The target is UPF0102 protein J4N83_03035 from a Chloroflexota bacterium, or possibly one domain of it. Its binding site lies mainly along a helix near the N terminus, with neighboring strands and a loop near the C terminus.

Target sequence: MTRSRKSLGAFGESYAVALLTRSGYRVLSRNVRLTSGEIDIVARDGETLVFVEVRTRQSDRFGSPEESVTRAKAQRLIDLGHEYVQAHDVTSEEWRIDVVALEVDRKGNVTRADLIKSAVG

Starting binder, a nanobody: QVQLQESGGGLVQAGGSLRLSCAGSGRISNAYIMAWFRQAPGKEREFVSSIVTDTGFKVYRDSVKGRFTIARDNAANAVYLQMNSLKPEDTAVYYCAAIEASGGKNYWGQGTQVTVSS

Predicted starting complex, target first:
């Protein structure tokens, strides 16, 4: 993560936790570091283990951010999910990857907030 | 509607402390997030800290971790930012924000000036 995106990313994570909680998820952990990378948020949606990728873009550059995860990013998230379930000995559990997509203007207003279930896989 | 009023800003020497308060009226208790942002002259507004109302989860920008503490007082309908070990680079107008989950509806205070002299 570049220095120019650090504070925007931190705000995005805070918003994502709030959005997920109000959507009925139970947030378990954040910024889980694994060998192959980092999972932004780990949560439960009912019995389902959910890995949540938070994407936060400033809306004044090139209009809207990419709404979907690229194929390379998607594969990396899938690999992280597999690594997590092996490390925590939960390989038999149902799991999925969701995306929280946020746009924030230059004044700090959230202009778009989407929770996209099963966004990867 | 939500109205927010910041207070507690002022002039302080480097290494000093200030405590900002954000008093809310109306629906402040319905906010998903209470947050502090700041804006120095000639710079863009930047996130400082937030607290998620349902969980109490607190987030800080890296440059203030360990120095600033956000707290919420539900009974007083208020949010606070305790700022310790202040540095000249913390000089800015500090804004309180209430962020609702209803798709981009944010409420802002008028701001309070914090000036840290060397």

All structures and binding effects described here are computed, not measured. Numbering runs sequentially along each chain, without an antibody scheme. Edited residues always belong to the binder, and the residues they contact belong to the target.

What happens on changing serine 50 to arginine in CDR2 and isoleucine 99 to phenylalanine in CDR3? Ser50 hydrogen-bonds to target Ser14, and Ile99 rests against Phe11 and Tyr15.

Prediction: The pair is predicted to diminish binding greatly, so the starting design remains the running best. No reliable bound structure emerges. Arginine may be too bulky this close to the helix, though the trial cannot separate the edits.

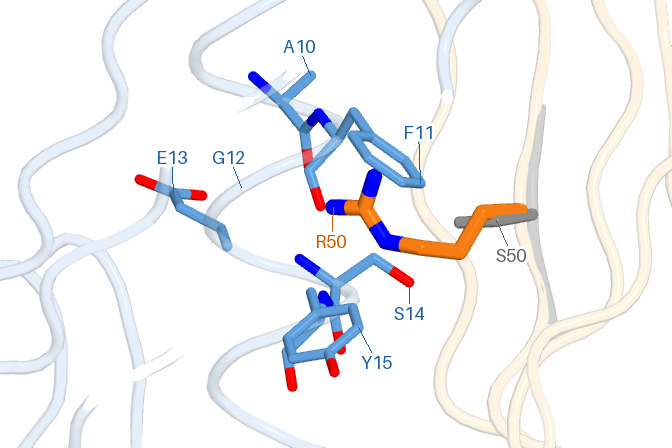
Serine 50 to arginine is overlaid on the earlier pose, with the old side chain gray, the new one orange, and target residues, including Phe11 and Ser14, blue. The close-ups each come from a single predicted structure, whose polar contacts are dashed; the text goes by what most predictions agree on, which may be fewer bonds.

What about tyrosine 32 to glutamate and isoleucine 33 to glutamate, both in CDR1? Tyr32 touches target Ala18, Leu19 and Arg22, while Ile33 touches Ser14, Tyr15 and Ala18.

Prediction: There is a large predicted loss, and both edits are dropped. The binder cannot be placed with confidence. Burying two charges against this mostly nonpolar stretch is probably costly.

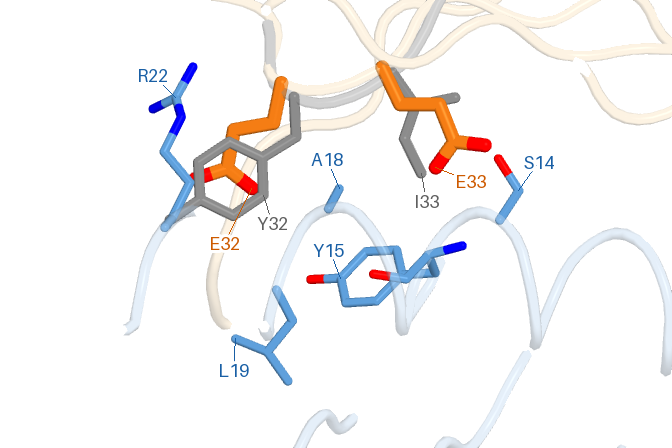
Glutamates replacing Tyr32 and Ile33 are overlaid on the earlier pose near target Tyr15, Ala18 and Arg22.

How do aspartate 54 to isoleucine in CDR2 and alanine 101 to aspartate in CDR3 fare? Asp54 forms a salt bridge with target Arg22, and Ala101 grazes Tyr15.

Prediction: They are predicted to be harmless, but are not kept. Ile54 touches Arg22 without the bridge, and Asp101 grazes Tyr15 and Val110. New hydrogen bonds, from binder Tyr32 to Arg22 and binder Arg61 to Ser7, may compensate.

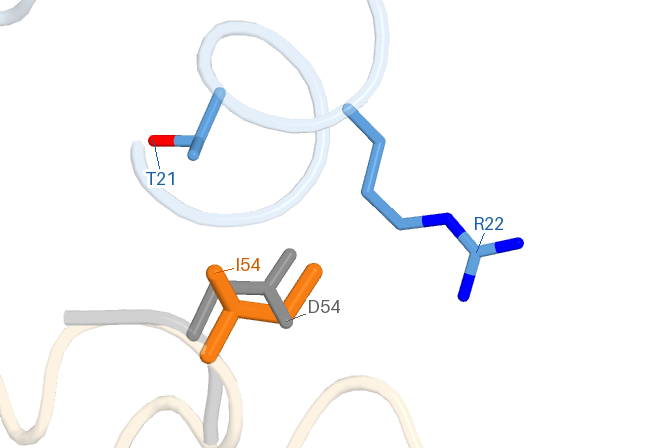
Aspartate 54 to isoleucine appears beside target Thr21 and Arg22.

What follows from phenylalanine 57 to tyrosine in CDR2, with isoleucine 99 to phenylalanine? Phe57 lies against target Val17 and Arg30, and Ile99 against Phe11 and Tyr15.

Prediction: These edits are predicted to boost binding and enter the running best. Tyr57 keeps both contacts and adds a hydrogen bond to Arg30, while Phe99 meets Phe11 and Val110. Binder Arg61 gains a hydrogen bond to Ser7, and binder Asn106 one to the Val110 backbone. The hydroxyl or the new ring could be responsible, and the result points to Arg50 as the first trial's problem.

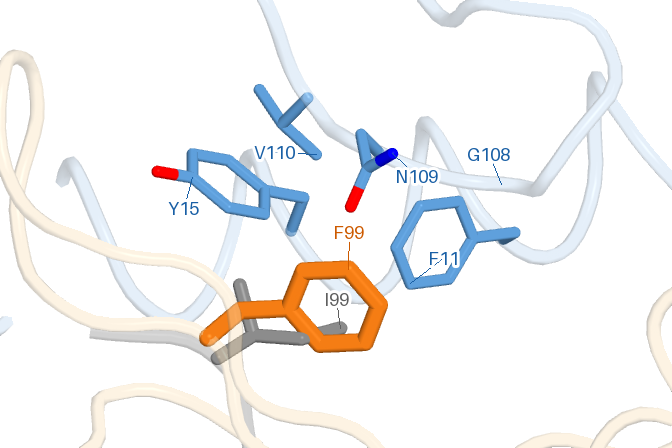
Isoleucine 99 to phenylalanine is shown among target Phe11, Tyr15 and Val110.

What if serine 50 to arginine comes with glutamate 100 to aspartate and asparagine 106 to phenylalanine in CDR3? Ser50 hydrogen-bonds to target Ser14, and the Glu100 backbone to Tyr15. Asn106 touches Asn109 and bonds to the Val110 backbone.

Prediction: The predicted effect is strongly negative, and nothing carries forward. As before with Arg50, no dependable pose is found. Crowding at the helix is plausible, and removing the Asn106 amide may add to the cost.

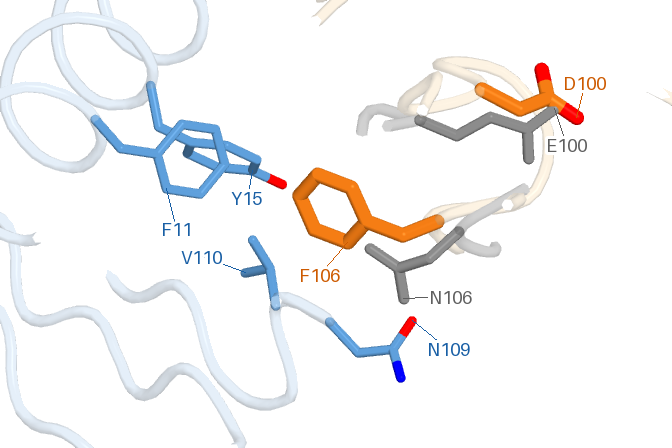
Asparagine 106 to phenylalanine and glutamate 100 to aspartate are overlaid on the earlier pose near target Tyr15, Asn109 and Val110.

What do tyrosine 32 to aspartate and alanine 101 to valine do? Tyr32 now covers target Tyr15, Ala18, Leu19 and Arg22, while Ala101 hardly reaches Tyr15.

Prediction: The combination is computed to be favorable and becomes the running best. Asp32 forms a salt bridge with Arg22, and Val101 takes over Tyr15, Ala18 and Leu19. Pairing the charge while keeping the nonpolar patch covered seems to outweigh what goes: hydrogen bonds from binder Ala31 and Thr53 to Arg22, and binder Ile33's contact with Ser14.

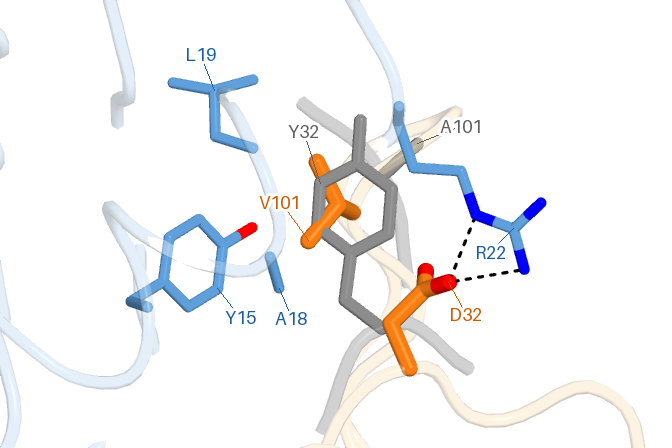
Tyrosine 32 to aspartate and alanine 101 to valine appear with target Tyr15, Ala18, Leu19 and Arg22.

How about lysine 58 to isoleucine in CDR2 and serine 102 to glutamate in CDR3? Neither residue touches the target consistently.

Prediction: The predicted effect is neutral, and the running best stands. The replacements make no lasting contact either, which probably explains the result.

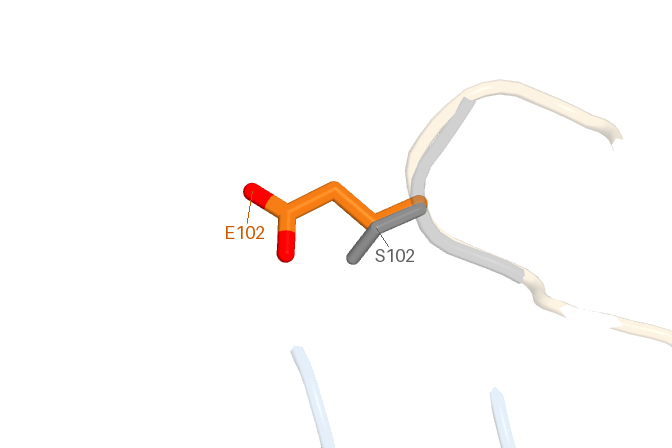
Serine 102 to glutamate is shown with no target residue near enough to draw.

What comes of phenylalanine 99 to tyrosine, glutamate 100 to asparagine and glycine 104 to serine, all in CDR3? Phe99 nestles against target Phe11, Tyr15 and Val110. Glu100 brushes Tyr15, and Gly104 brushes Tyr15 and Val110.

Prediction: Predicted binding hardly moves, and the edits are left behind. Tyr99 preserves the packing and hydrogen-bonds to the Gly108 backbone, while the other two remain peripheral. The new bond may only repay the cost of taking a hydroxyl out of water.

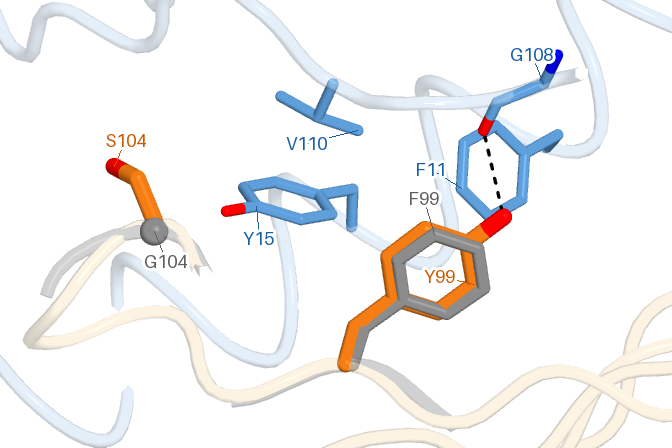
Phenylalanine 99 to tyrosine and glycine 104 to serine appear with target Phe11, Tyr15, Gly108 and Val110.

What happens with aspartate 32 to tyrosine, tyrosine 57 to glycine and asparagine 106 to glycine? Asp32 pairs with target Arg22, Tyr57 covers Val17 and Arg30, and Asn106 engages Asn109 and the Val110 backbone.

Prediction: This set is predicted to be very harmful and is discarded. Tyr32 hydrogen-bonds to Arg22, but Gly57 loses steady contact and Gly106 only skims Asn109. Binder Phe99 also loses Tyr15 and Val110. The glycines probably remove useful packing and loosen their loops.

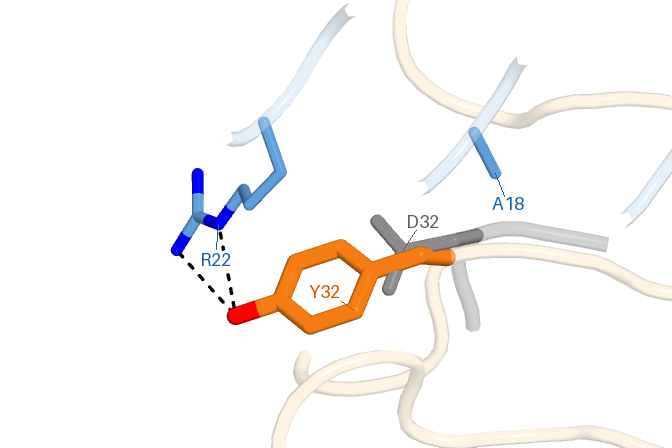
Aspartate 32 to tyrosine is drawn beside target Ala18 and Arg22.

And aspartate 32 to tyrosine with valine 101 to arginine? Asp32 bridges to target Arg22, and Val101 covers Tyr15, Ala18 and Leu19.

Prediction: A predicted loss leaves the running best unchanged. Tyr32 reclaims that patch and touches Arg22, while Arg101 only grazes Tyr15. A long, charged side chain likely suits this spot less well than valine, especially near target Arg22.

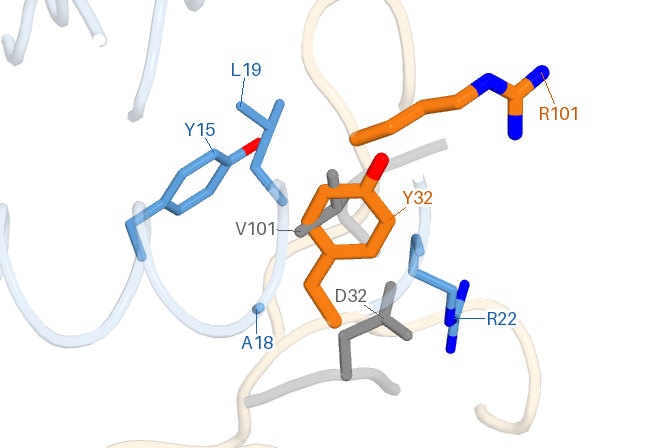
Aspartate 32 to tyrosine and valine 101 to arginine appear with target Tyr15, Ala18, Leu19 and Arg22.

How do valine 59 to tryptophan in CDR2 and phenylalanine 99 to tryptophan fare? Val59 touches target Ala10 and Ser14, and Phe99 touches Phe11, Tyr15 and Val110.

Prediction: The pair is computed to be neutral and is not adopted. Trp99 keeps the same partners. Trp59 additionally reaches Glu13, Val17 and Arg30, hydrogen-bonding to Glu13, but binder Tyr57 loses Val17. Some packing may simply pass from one residue to another.

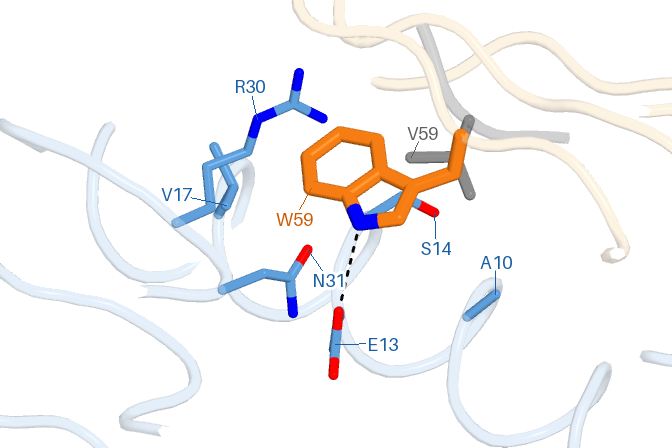
Valine 59 to tryptophan is shown with target Ala10, Glu13, Ser14, Val17 and Arg30.

What about asparagine 30 to glycine in CDR1 and aspartate 54 to glutamate? Asn30 has no stable contact, and Asp54 now only brushes target Thr21.

Prediction: With no clear predicted gain or loss, neither is kept. Gly30 skims Arg22 and Glu54 settles against Thr21, contacts perhaps too peripheral to matter.

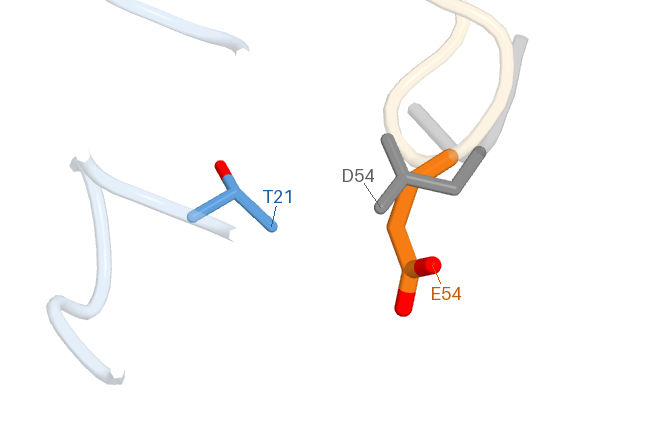
Aspartate 54 to glutamate appears next to target Thr21.

What follows from aspartate 32 to valine and asparagine 106 to threonine? Asp32 pairs with target Arg22, while Asn106 touches Asn109 and hydrogen-bonds to the Val110 backbone.

Prediction: The edits are computed to be highly unfavorable and are dropped. Val32 touches Ala18 and Arg22, and Thr106 retains Asn109, but the salt bridge and hydrogen bond disappear. Threonine may be too short to replace the amide, although either edit could contribute.

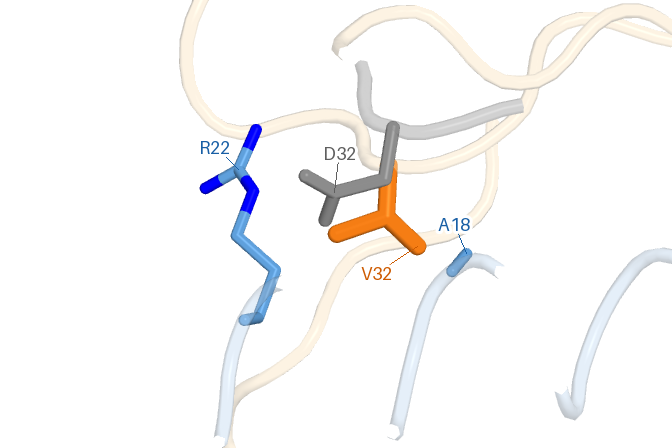
Aspartate 32 to valine is drawn with target Ala18 and Arg22.

What do aspartate 32 to serine, isoleucine 33 to methionine and aspartate 54 to proline do? Asp32 bridges to target Arg22, Ile33 touches Tyr15 and Ala18, and Asp54 grazes Thr21.

Prediction: Together they are predicted to be harmless, and the running best stays. Ser32 and Pro54 merely brush Ala18 and Thr21, respectively. Met33 meets Phe11, Ser14 and Tyr15, and binder Ser102 hydrogen-bonds to Arg22. The salt bridge appears replaceable, which casts suspicion on Thr106 in the preceding trial.

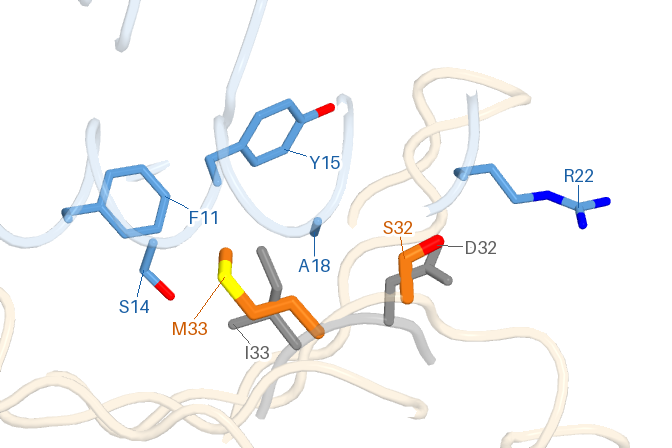
Isoleucine 33 to methionine and aspartate 32 to serine appear with target Phe11, Ser14, Tyr15, Ala18 and Arg22.

How about valine 59 to leucine and glutamate 100 to methionine? Val59 rests on target Ala10 and Ser14, and Glu100 skims Tyr15.

Prediction: The predicted effect is negative, so both are set aside. Leu59 keeps its partners and adds Glu13, while Met100 still skims Tyr15. These contacts do not explain the loss.

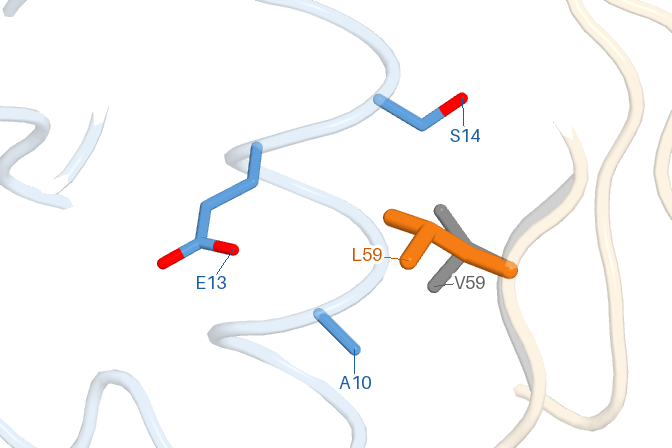
Valine 59 to leucine is shown beside target Ala10, Glu13 and Ser14.

What comes of aspartate 32 to glutamate, isoleucine 33 to valine and tyrosine 57 to lysine? Asp32 pairs with target Arg22, Ile33 touches Tyr15 and Ala18, and Tyr57 covers Val17 and Arg30.

Prediction: They are predicted to diminish binding and are not retained. Glu32 preserves the salt bridge, Val33 touches the helix only lightly, and Lys57 puts a positive charge near Arg30. Repulsion and lost ring packing are the likely costs.

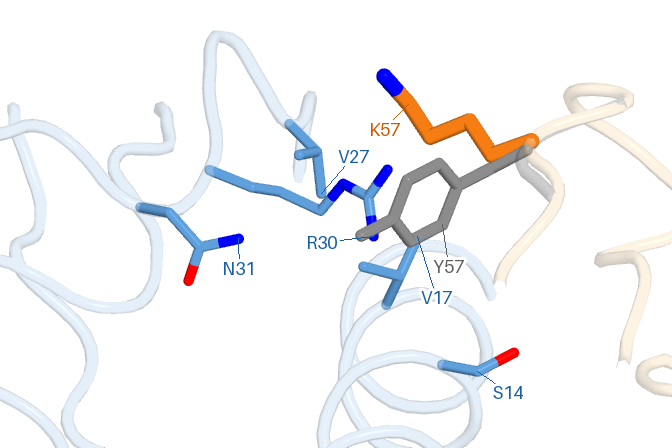
Tyrosine 57 to lysine appears with target Ser14, Val17 and Arg30.

What happens with aspartate 32 to alanine, isoleucine 33 to valine and glycine 104 to valine? Asp32 bridges to target Arg22, Ile33 touches Tyr15 and Ala18, and Gly104 grazes Tyr15 and Val110.

Prediction: A predicted gain makes this the running best. Ala32 rests against Arg22, Val33 brushes the helix, and Val104 packs against Val110 and Ala113. The backbones of binder Asn30 and Ala31 gain hydrogen bonds to Arg22. These may replace the salt bridge while Val104 adds nonpolar contact, but no edit is isolated.

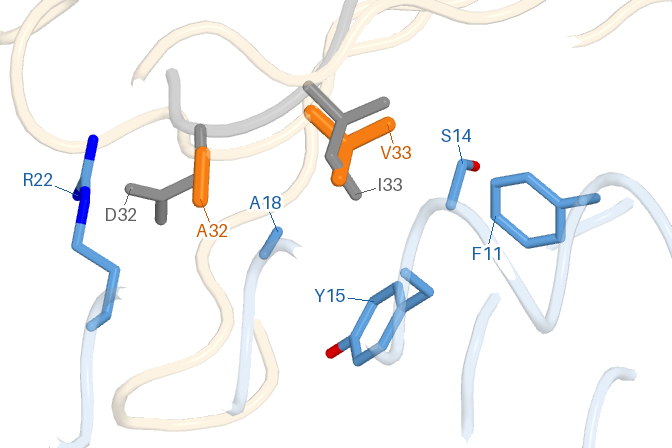
Isoleucine 33 to valine and aspartate 32 to alanine appear with target Phe11, Ser14, Tyr15, Ala18 and Arg22.

That design is the overall best, with a large predicted gain over the start. It carries Ala32, Val33, Tyr57, Phe99, Val101 and Val104.

Final sequence: QVQLQESGGGLVQAGGSLRLSCAGSGRISNAAVMAWFRQAPGKEREFVSSIVTDTGYKVYRDSVKGRFTIARDNAANAVYLQMNSLKPEDTAVYYCAAFEVSGVKNYWGQGTQVTVSS

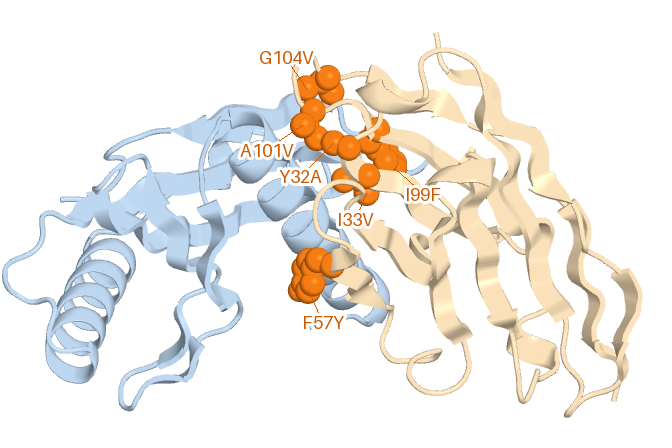
The whole final complex shows the target in pale blue and the binder in pale orange, with side chains that differ from the start as orange spheres.

What does this target want from a binder?

The predictions favor nonpolar cover for the helix and adjoining loop: an aromatic ring at binder position 99 against target Phe11, Tyr15 and Val110, another at 57 against Val17 and Arg30, valine at 101 over Tyr15, Ala18 and Leu19, and valine at 104 against Val110 and Ala113. With Val101 present, position 32 can be small, and target Arg22 can be held by the CDR1 backbone and binder Asp54.

They also favor keeping binder Ser50 and Asn106, which hydrogen-bond to target Ser14 and the Val110 backbone. The unedited framework contributes too: Phe37 and Phe47 meet target Phe11, Glu44 pairs with Arg106, and Trp108 lies along the loop from Lys107 to Asn109.

Because edits always come in groups, the cautions are inferences. The predictions argue against arginine at 50 or 101, glutamates at both 32 and 33, glycine or lysine at 57, and replacing Asn106. Enlarging position 59 adds contacts but brings no predicted gain in the combinations tried.